# Redesigning an antibody Fv against an XkdX family protein

The target was an XkdX family protein from Clostridium perfringens.

Target sequence: MAYELCKFQIQGGNYNKKEMEENLILFKMTNQLTSQQYLELYNMINPVVIAQPKVEESNVVVTPTETKVIEPQA

Starting Fv, numbered sequentially along each chain: VH: QVQLVQSGAEVKKPGASVKVSCKASGYTSPKYFINWMRQAPGQGLEWMGWIVSGKGVTKYADKFQGRVTFTLDTSISTAYMELSRLRSDDTAVYYCARLELLDLAFEYWGQGTLVTVSS VL: DVVMTQSPLSLPVTLGQPASISCRSSQSLQDSALFSFPHWYLQKPGQSPQLLIYKVSDRASGVPDRFSGSGSGTDFTLKISRVEAEDVGVYYCMQFLSARATFGQGTKLEIK

Predicted structure:
């Protein structure tokens, strides 16, 4: 019950983050969430921001005339 | 600021019980854990367990299971620790402390209550 | 239960000199994401314990920067870069994994 209620609130965006973190800890300490459930819900409110892959400007690199590098395009 | 004020010193005989109070004031979050520790003379800190607000869920250290009871009166923000069948080696200073939930640290401690068990 | 073992248990130090206190745990304190232990407490003579360092290395409010914590896994250290008279007391490491706290035995720091 605690897991489903917390997950529903998190998915709907209807929560205060600090209060939800405290609630998740409370439920974990009182055995109302398993360790796996706690971790899942914690990660939902603290997602890892994966940096957008660096897209280097795909200019054909005009190297200085002293060095010629066949830069892959694309 | 959060303050935890404990009841005064107690002198008890072996076989008796003692009940120590811990009144919280200041920050009044509805979700809080009161932990109990004790410290025998010249010894280190020993954790006894906790009680949480709400339904009063408790956890007791195995050593004290069956002899200790934690209660909470939320109307006056007061936690209680009762230790029964006292022995001379229960002589100690008893502390309450509030658990900081995000870190699981004891940032706020009561002043301590000396319980002396002697014949 | 997780056993926390401190060394030394007695630490006489000359004013102005560094001090170092070790804390070892019987199992890793590295929780995969969620809580960092140990926390360190100082109990000055005649006082209640006070939080000194939490989450291995973070100083509690008002704690001078001559105190630092470090370590990982099972081995942790509290350091004082220059001991002052007000640092006298007993230092405890503590963990709270699995909703059960255990403390080290304490390290009594004294000025010699």
């Amino acid at each position: 019950m605690a897991y489903e209620l917390c997950k529903f609130q998190i998915q709907g965006g209807n929560y205060n983050k600090k209060e939800m973190e405290e609630n998740l800890i409370l439920f974990k300490m009182t055995n109302q969430l398993t360790s796996q459930q706690y971790l899942e819900l914690y990660n939902m409110i603290n997602p890892v921001v994966i940096a957008q892959p660096k897209v280097e400007e795909s200019n054909v690199v005009v190297t200085p005339t002293e060095t010629k590098v066949i830069e892959p395009q694309a | 600021q959060v303050q935890l004020v404990q009841s005064g010193a107690e002198v008890k005989k072996p076989g008796a019980s003692v009940k120590v109070s811990c009144k919280a004031s200041g920050y009044t979050s509805p979700k809080y854990f009161i932990n109990w520790m004790r410290q025998a003379p010249g010894q280190g800190l020993e954790w006894m367990g906790w009680i949480v607000s709400g339904k009063g869920v408790t956890k007791y250290a195995d050593k004290f299971q069956g002899r200790v009871t934690f209660t909470l009166d939320t109307s006056i923000s007061t936690a209680y620790m009762e230790l029964s069948r006292l022995r001379s080696d229960d002589t100690a200073v008893y502390y309450c402390a509030r658990l900081e939930l995000l870190d699981l640290a004891f940032e706020y401690w009561g002043q301590g209550t000396l319980v002396t068990v002697s014949s | 239960d997780v056993v926390m073992t401190q060394s030394p248990l007695s630490l006489p130090v000359t004013l102005g000199q560094p001090a170092s206190i070790s804390c070892r745990s019987s199992q890793s304190l590295q929780d995969s994401a969620l809580f960092s232990f140990p926390h360190w407490y100082l109990q000055k003579p005649g006082q209640s314990p006070q939080l000194l360092i939490y989450k291995v290395s973070d100083r509690a409010s008002g704690v001078p920067d001559r105190f630092s914590g470090s370590g990982s896994g099972t081995d942790f250290t509290l350091k004082i870069s220059r001991v002052e008279a007000e640092d006298v007391g007993v230092y405890y490491c503590m963990q709270f994994l699995s909703a059960r706290a255990t403390f080290g035995q304490g390290t009594k720091l004294e000025i010699k």

Nothing was measured in the lab; every structure and outcome here was a computed prediction.

## Step 1

Heavy-chain W50Y+L101T was combined with light-chain L34I+F96R. W50 and F96 had rested against target M29, L101 against E22, and L34 against Y38, L39 and Y42. In this variant, the predicted interaction was greatly weakened. No reliable pose emerged, although a charged arginine beside the nonpolar methionine was one plausible cause.

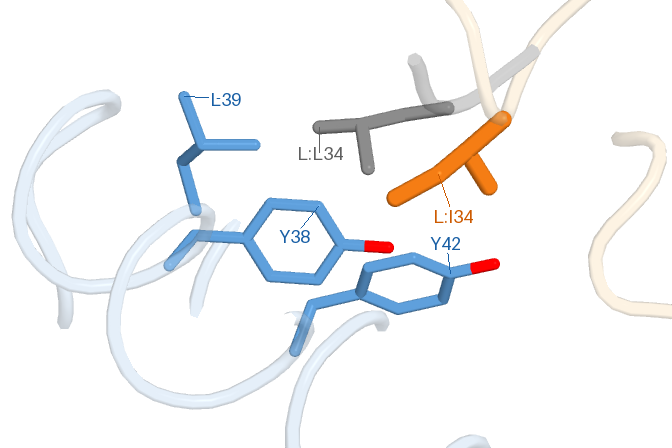
Light-chain L34I overlaid on the earlier pose, with the old side chain gray, the new one orange, and target Y38, L39 and Y42 blue. Dashes in these pictures mark polar contacts in a single prediction; the text counts only contacts that most of the models share.

## Step 2

Heavy-chain F33V came with light-chain S32V+D58N. Only F33 had made steady contact, with target L26 and M29. Benchmarked against the start, the variant ranked far higher for predicted binding and became the best design so far.

Heavy-chain V33 kept target M29, and light-chain V32 reached Y42, while light-chain N58 stayed unengaged. Heavy-chain K31 gained a salt bridge to target E22 and, along with heavy-chain L101, settled against L26. The smaller valine may have let these neighbours approach, though no replacement was tested alone.

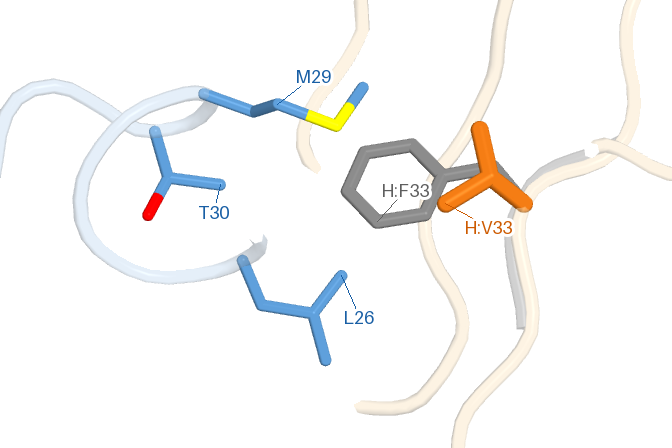
Heavy-chain F33V beside target L26, M29 and T30.

## Step 3

Heavy-chain V33L+W50V+L101F accompanied light-chain F35Y. V33 and W50 had touched target M29, L101 had met E22 and L26, and F35 had spanned I25, K28, M29 and Y38. Built from the step 2 design, this was predicted to be much the weaker binder. Its placement was uncertain, so disrupted packing around target M29 was only a guess.

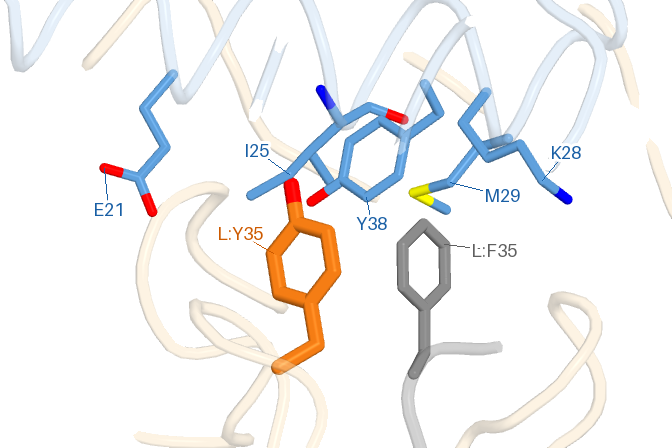
Light-chain F35Y overlaid on the earlier pose near target I25, K28, M29 and Y38.

## Step 4

Heavy-chain W50T+L104W and light-chain A33R+F35V replaced the same two aromatics, plus L104, which had grazed target I25, and A33, which had brushed K28, S35, Y38 and L39. Together they pushed predicted binding sharply downward. There was no dependable pose to inspect, but losing both rings probably cost nonpolar contact.

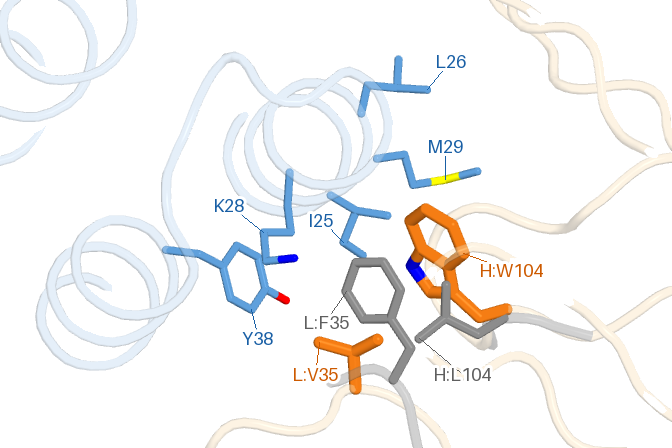
Light-chain F35V and heavy-chain L104W overlaid on the earlier pose near target I25, M29 and Y38.

## Step 5

Heavy-chain V57A+L101V joined light-chain A33V+S36Q. V57 had touched target T30, and L101 had met E22 and L26; A33 was marginal and S36 unengaged. Predicted binding resembled that of the best design so far, which was retained.

Heavy-chain V101 added target I25, and light-chain V33 engaged L39 and Y42. However, heavy-chain K31 lost its salt bridge and heavy-chain E100 approached the like-charged target E22, so gains and losses may have cancelled.

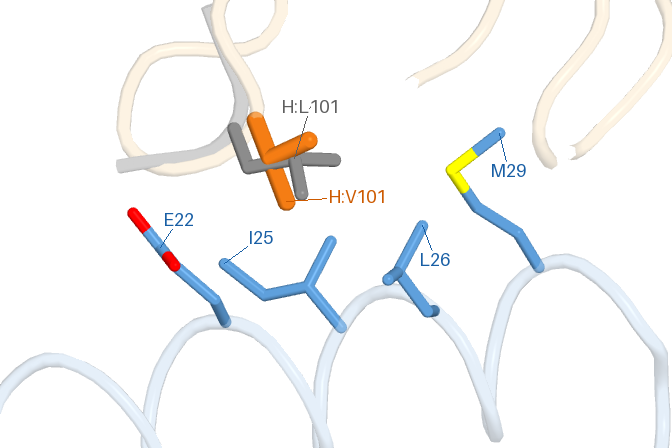
Heavy-chain L101V among target E22, I25, L26 and M29.

## Step 6

Light-chain A33V+L34G+F35K+S36Q rewrote a stretch of CDR-L1 where only F35 had packed firmly, against target I25, K28, M29 and Y38. The predicted interaction was strengthened, and all four replacements were carried forward.

Light-chain K35 formed a salt bridge with target E21 and lay against Y42. Light-chain V33 covered target Y38, L39 and Y42, and its neighbour V32 gained Y38. Lysine plausibly suited this spot by offering a charged tip on a nonpolar stem. A33V+S36Q had brought no net gain in step 5, hinting that L34G or F35K mattered.

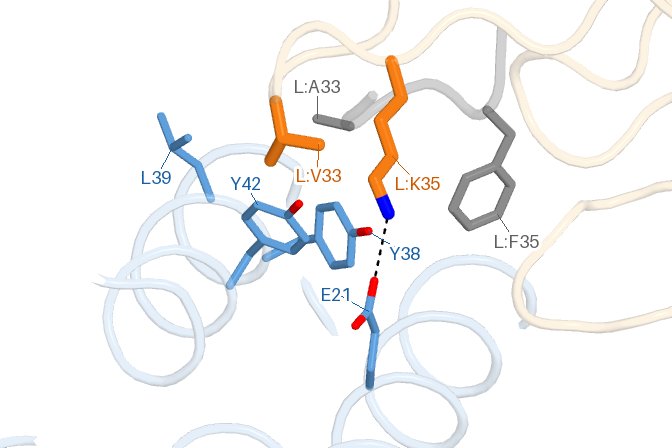
Light-chain F35K+A33V near target E21, Y38, L39 and Y42, with the old binder overlaid on the new pose.

## Step 7

Heavy-chain K31H was paired with light-chain V32H+A99F. K31 had engaged target E22, N23, L26 and the E19 backbone, V32 had touched Y38 and L39, and A99 had met M29. Against the step 6 design, the variant ranked lower for predicted binding.

Heavy-chain H31 kept only target L26, and light-chain H32 merely grazed L39. Light-chain F99 added target K28, apparently too little to offset a shorter, mostly neutral histidine replacing lysine.

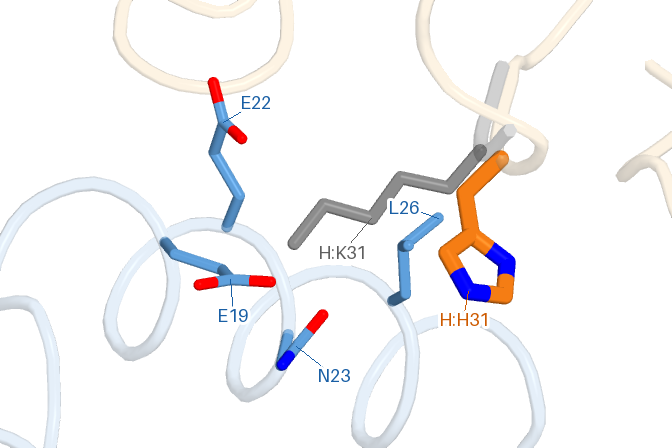
Heavy-chain K31H beside target E19, E22, N23 and L26.

## Step 8

Heavy-chain L99E+L101Y altered contacts with target M29, E22 and L26, while light-chain V33I+K35E altered those with Y38, L39, Y42 and E21. The variant was modelled as a far weaker binder.

The Fv adopted a different pose, with heavy-chain E99 pairing with target K28 and light-chain I33 lying along N31 to T34. Acids facing target M29 and E21 probably disfavoured the earlier arrangement.

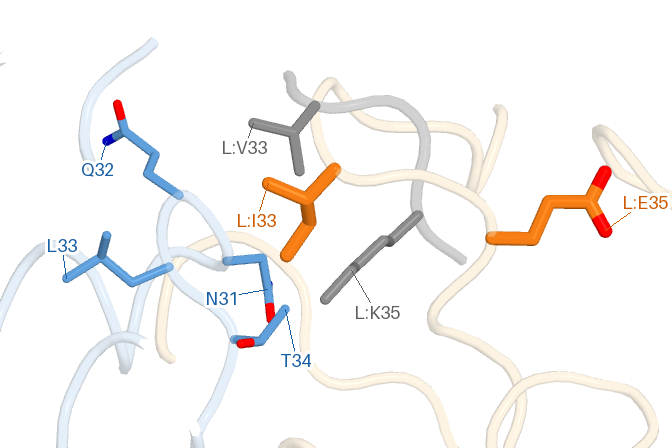
Light-chain V33I+K35E with target N31, Q32, L33 and T34, the old binder overlaid on the new pose.

## Step 9

Heavy-chain W50R+L102R came with light-chain V33Y+F96V. W50 and F96 had flanked target M29, L102 had lain along K18, E21 and E22, and V33 had covered the Y38 patch. These replacements drove predicted binding steeply downward.

Heavy-chain R102 sat near target K18, suggesting repulsion. Heavy-chain R50 still reached target M29, but light-chain V96 did not, and heavy-chain K31 lost its salt bridge.

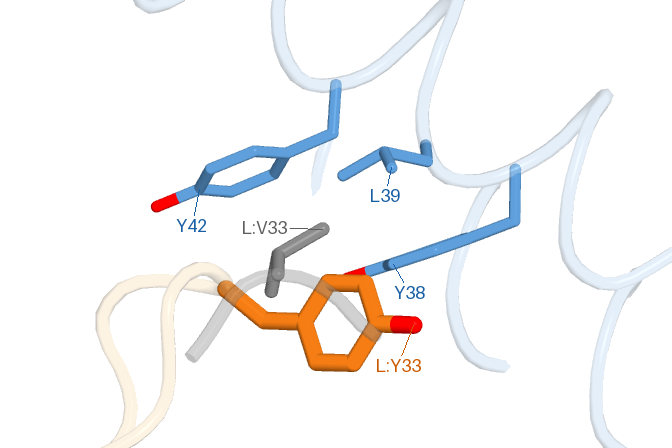
Light-chain V33Y against target Y38, L39 and Y42.

## Step 10

Heavy-chain K31Y+V52T+L99V changed the lysine at target E22 and the residues touching L26 and M29, respectively. Predicted binding trailed that of the best design so far. Y31 and T52 only skimmed the target, and V99 lost steady contact. Tyrosine could not supply lysine's charge, and valine was perhaps too short.

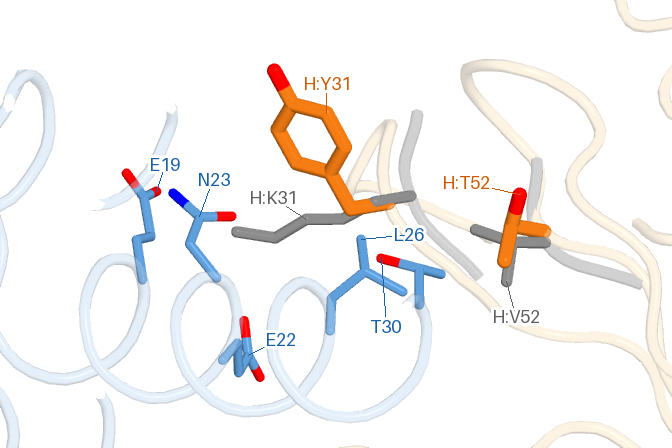
Heavy-chain K31Y+V52T near target E22, N23, L26 and T30.

## Step 11

Heavy-chain L101D+L102F accompanied light-chain V32G+K35R. Both leucines had touched target E22, V32 had met Y38 and L39, and K35 had paired with E21. The predicted interaction was severely weakened. No trustworthy pose explained this, though aspartate beside target E22 was a reasonable suspect.

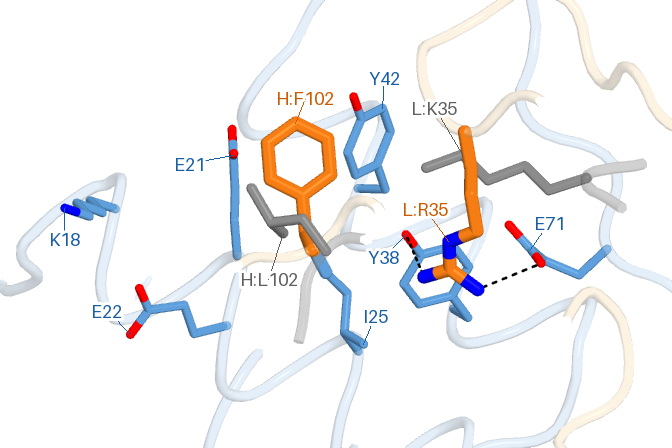
Heavy-chain L102F and light-chain K35R with target K18, E21, E22 and Y42.

## Step 12

Heavy-chain L99W+L101V joined light-chain F96M. L99 and F96 had contacted target M29, and L101 had met E22 and L26. Benchmarked against the best design so far, the variant ranked far lower for predicted binding.

Heavy-chain W99 kept target M29, but heavy-chain V33 and light-chain M96 lost it, and the heavy-chain K31 salt bridge disappeared. The bulky tryptophan may have prised the pocket open.

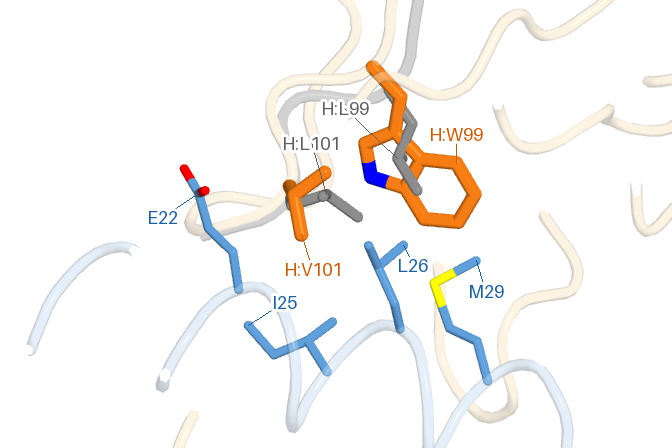
Heavy-chain L101V+L99W beside target E22, I25, L26 and M29.

## Step 13

Heavy-chain K31R+V52L+G54M+L101V changed the lysine at target E22, two aliphatic residues touching L26, and an unengaged glycine. The variant was predicted to be neither stronger nor weaker, and was not kept.

Heavy-chain R31 retained only the hydrogen bond to target N23, while L52 and V101 still met target L26 and M54 stayed free. Positive charge here may have mattered more than a particular salt bridge.

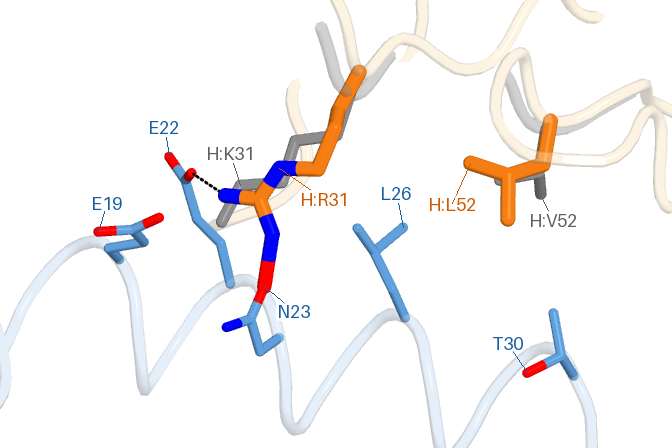
Heavy-chain K31R+V52L near target E22, N23, L26 and T30.

## Step 14

Heavy-chain L101I+L102D+L104S came with light-chain A99E. L101 and L102 had lined the target helix from K18 to L26, L104 had grazed I25 and M29, and A99 had touched M29. The combination pushed predicted binding downward.

Heavy-chain D102 paired with target K18 but also approached E22, heavy-chain S104 made no steady contact, and light-chain E99 traded target M29 for a hydrogen bond to N31. The new polar contacts seemingly did not repay the lost packing.

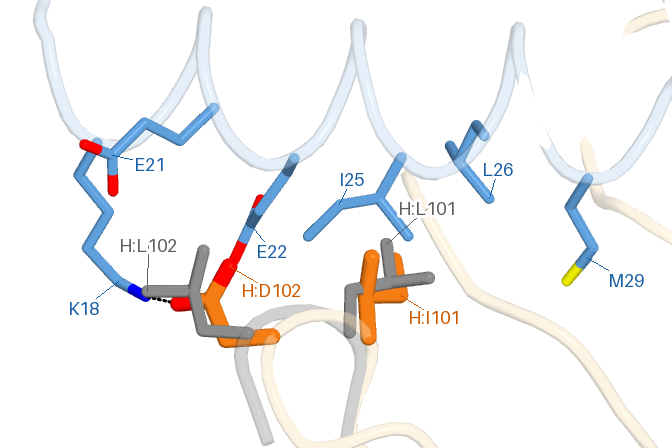
Heavy-chain L102D+L101I along target K18, E21, E22, I25 and L26.

## Step 15

Heavy-chain V33L+W50Y+V52L changed residues touching target L26, M29 and T30, and light-chain V33L changed one on Y38, L39 and Y42. Predicted binding trailed that of the best design so far.

Light-chain L33 kept its partners, but heavy-chain L33 made only glancing contact, Y50 lost target T30, and heavy-chain K31 lost its salt bridge. Even conservative replacements seemed to disturb the heavy-chain fit.

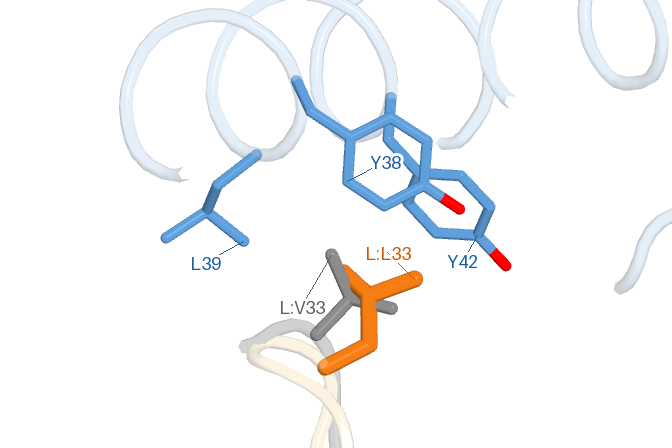
Light-chain V33L against target Y38, L39 and Y42.

## Step 16

Heavy-chain V57A+L101V+E107D shortened V57 at target T30, L101 at target E22 and L26, and the unengaged E107. The predicted interaction was preserved, and the step 6 design stayed in place. A57 and V101 kept their partners, with V101 adding target I25, so both positions appeared to tolerate smaller nonpolar side chains.

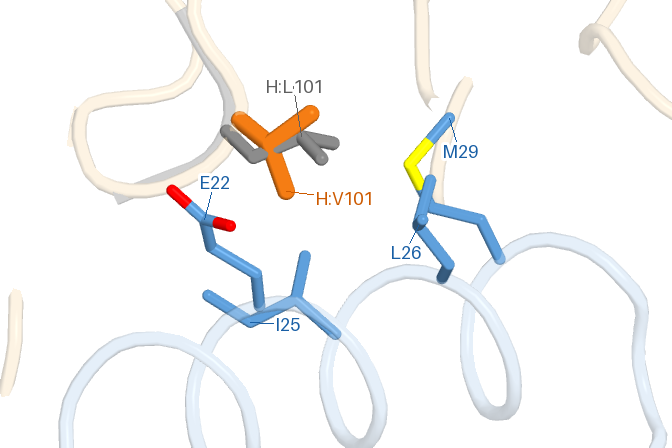
Heavy-chain L101V beside target E22, I25, L26 and M29.

## Step 17

Heavy-chain K31D+V33T and light-chain K35V replaced the lysines paired with target E22 and E21, and a valine touching M29. The variant ranked lower for predicted binding than the best design so far. Neither former lysine position held steady contact, and heavy-chain T33 only brushed target L26 and M29. Lost charge complementarity was a likely contributor.

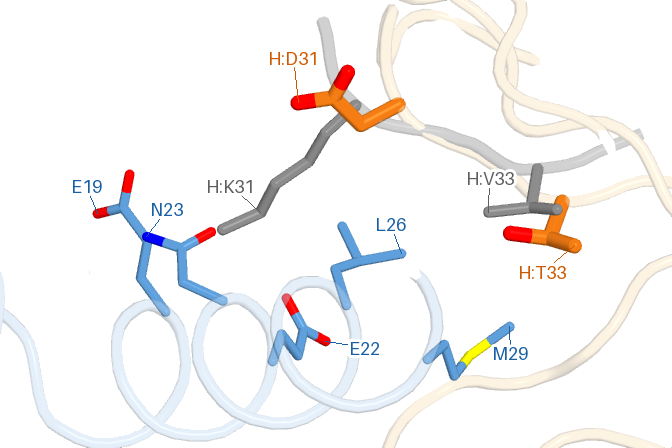
Heavy-chain K31D+V33T near target E19, E22, L26 and M29.

## Step 18

Heavy-chain W50M+L102F accompanied light-chain K35I. W50 had covered target M29 and T30, L102 had touched K18, E21 and E22, and K35 had engaged E21 and Y42. The variant was predicted to be the weaker binder.

Heavy-chain F102 added target I25, but heavy-chain M50 lost T30, and light-chain I35 gave up the salt bridge and scarcely reached Y42. Those losses probably outweighed the gain.

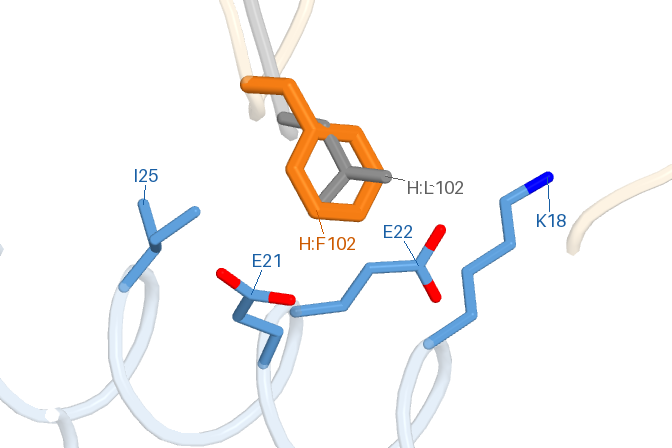
Heavy-chain L102F beside target K18, E21, E22 and I25.

## What this target wants from a binder

The best design overall came from step 6 and ranked far above the start for predicted binding, with a confidently modelled interface. It carried heavy-chain F33V and light-chain S32V+A33V+L34G+F35K+S36Q+D58N.

Final sequence: VH: QVQLVQSGAEVKKPGASVKVSCKASGYTSPKYVINWMRQAPGQGLEWMGWIVSGKGVTKYADKFQGRVTFTLDTSISTAYMELSRLRSDDTAVYYCARLELLDLAFEYWGQGTLVTVSS VL: DVVMTQSPLSLPVTLGQPASISCRSSQSLQDVVGKQFPHWYLQKPGQSPQLLIYKVSNRASGVPDRFSGSGSGTDFTLKISRVEAEDVGVYYCMQFLSARATFGQGTKLEIK

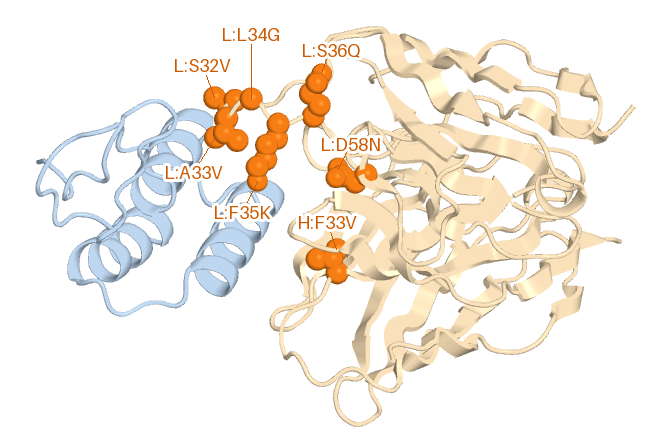
The whole final complex, with the target pale blue, the binder pale orange, and side chains differing from the start as orange spheres.

The predictions favoured a nonpolar enclosure for target M29, built from heavy-chain V33, W50 and L99 and light-chain F96 and A99. Around it they favoured aliphatic side chains: heavy-chain V52 and L101 on target L26, heavy-chain V57 on T30, heavy-chain L102 along K18, E21 and E22, and light-chain V32 and V33 on the Y38, L39 and Y42 patch. They also favoured positive charges facing the target's glutamates, with heavy-chain K31 at E22 and light-chain K35 at E21. Heavy-chain K31R, V57A and L101V were tolerated.

Because replacements came in groups, blame for any single one remained an inference. Still, predicted binding fell in every variant that replaced heavy-chain W50, L99 or L102 or light-chain F96, removed either positive charge, or put a charged side chain into the nonpolar contacts.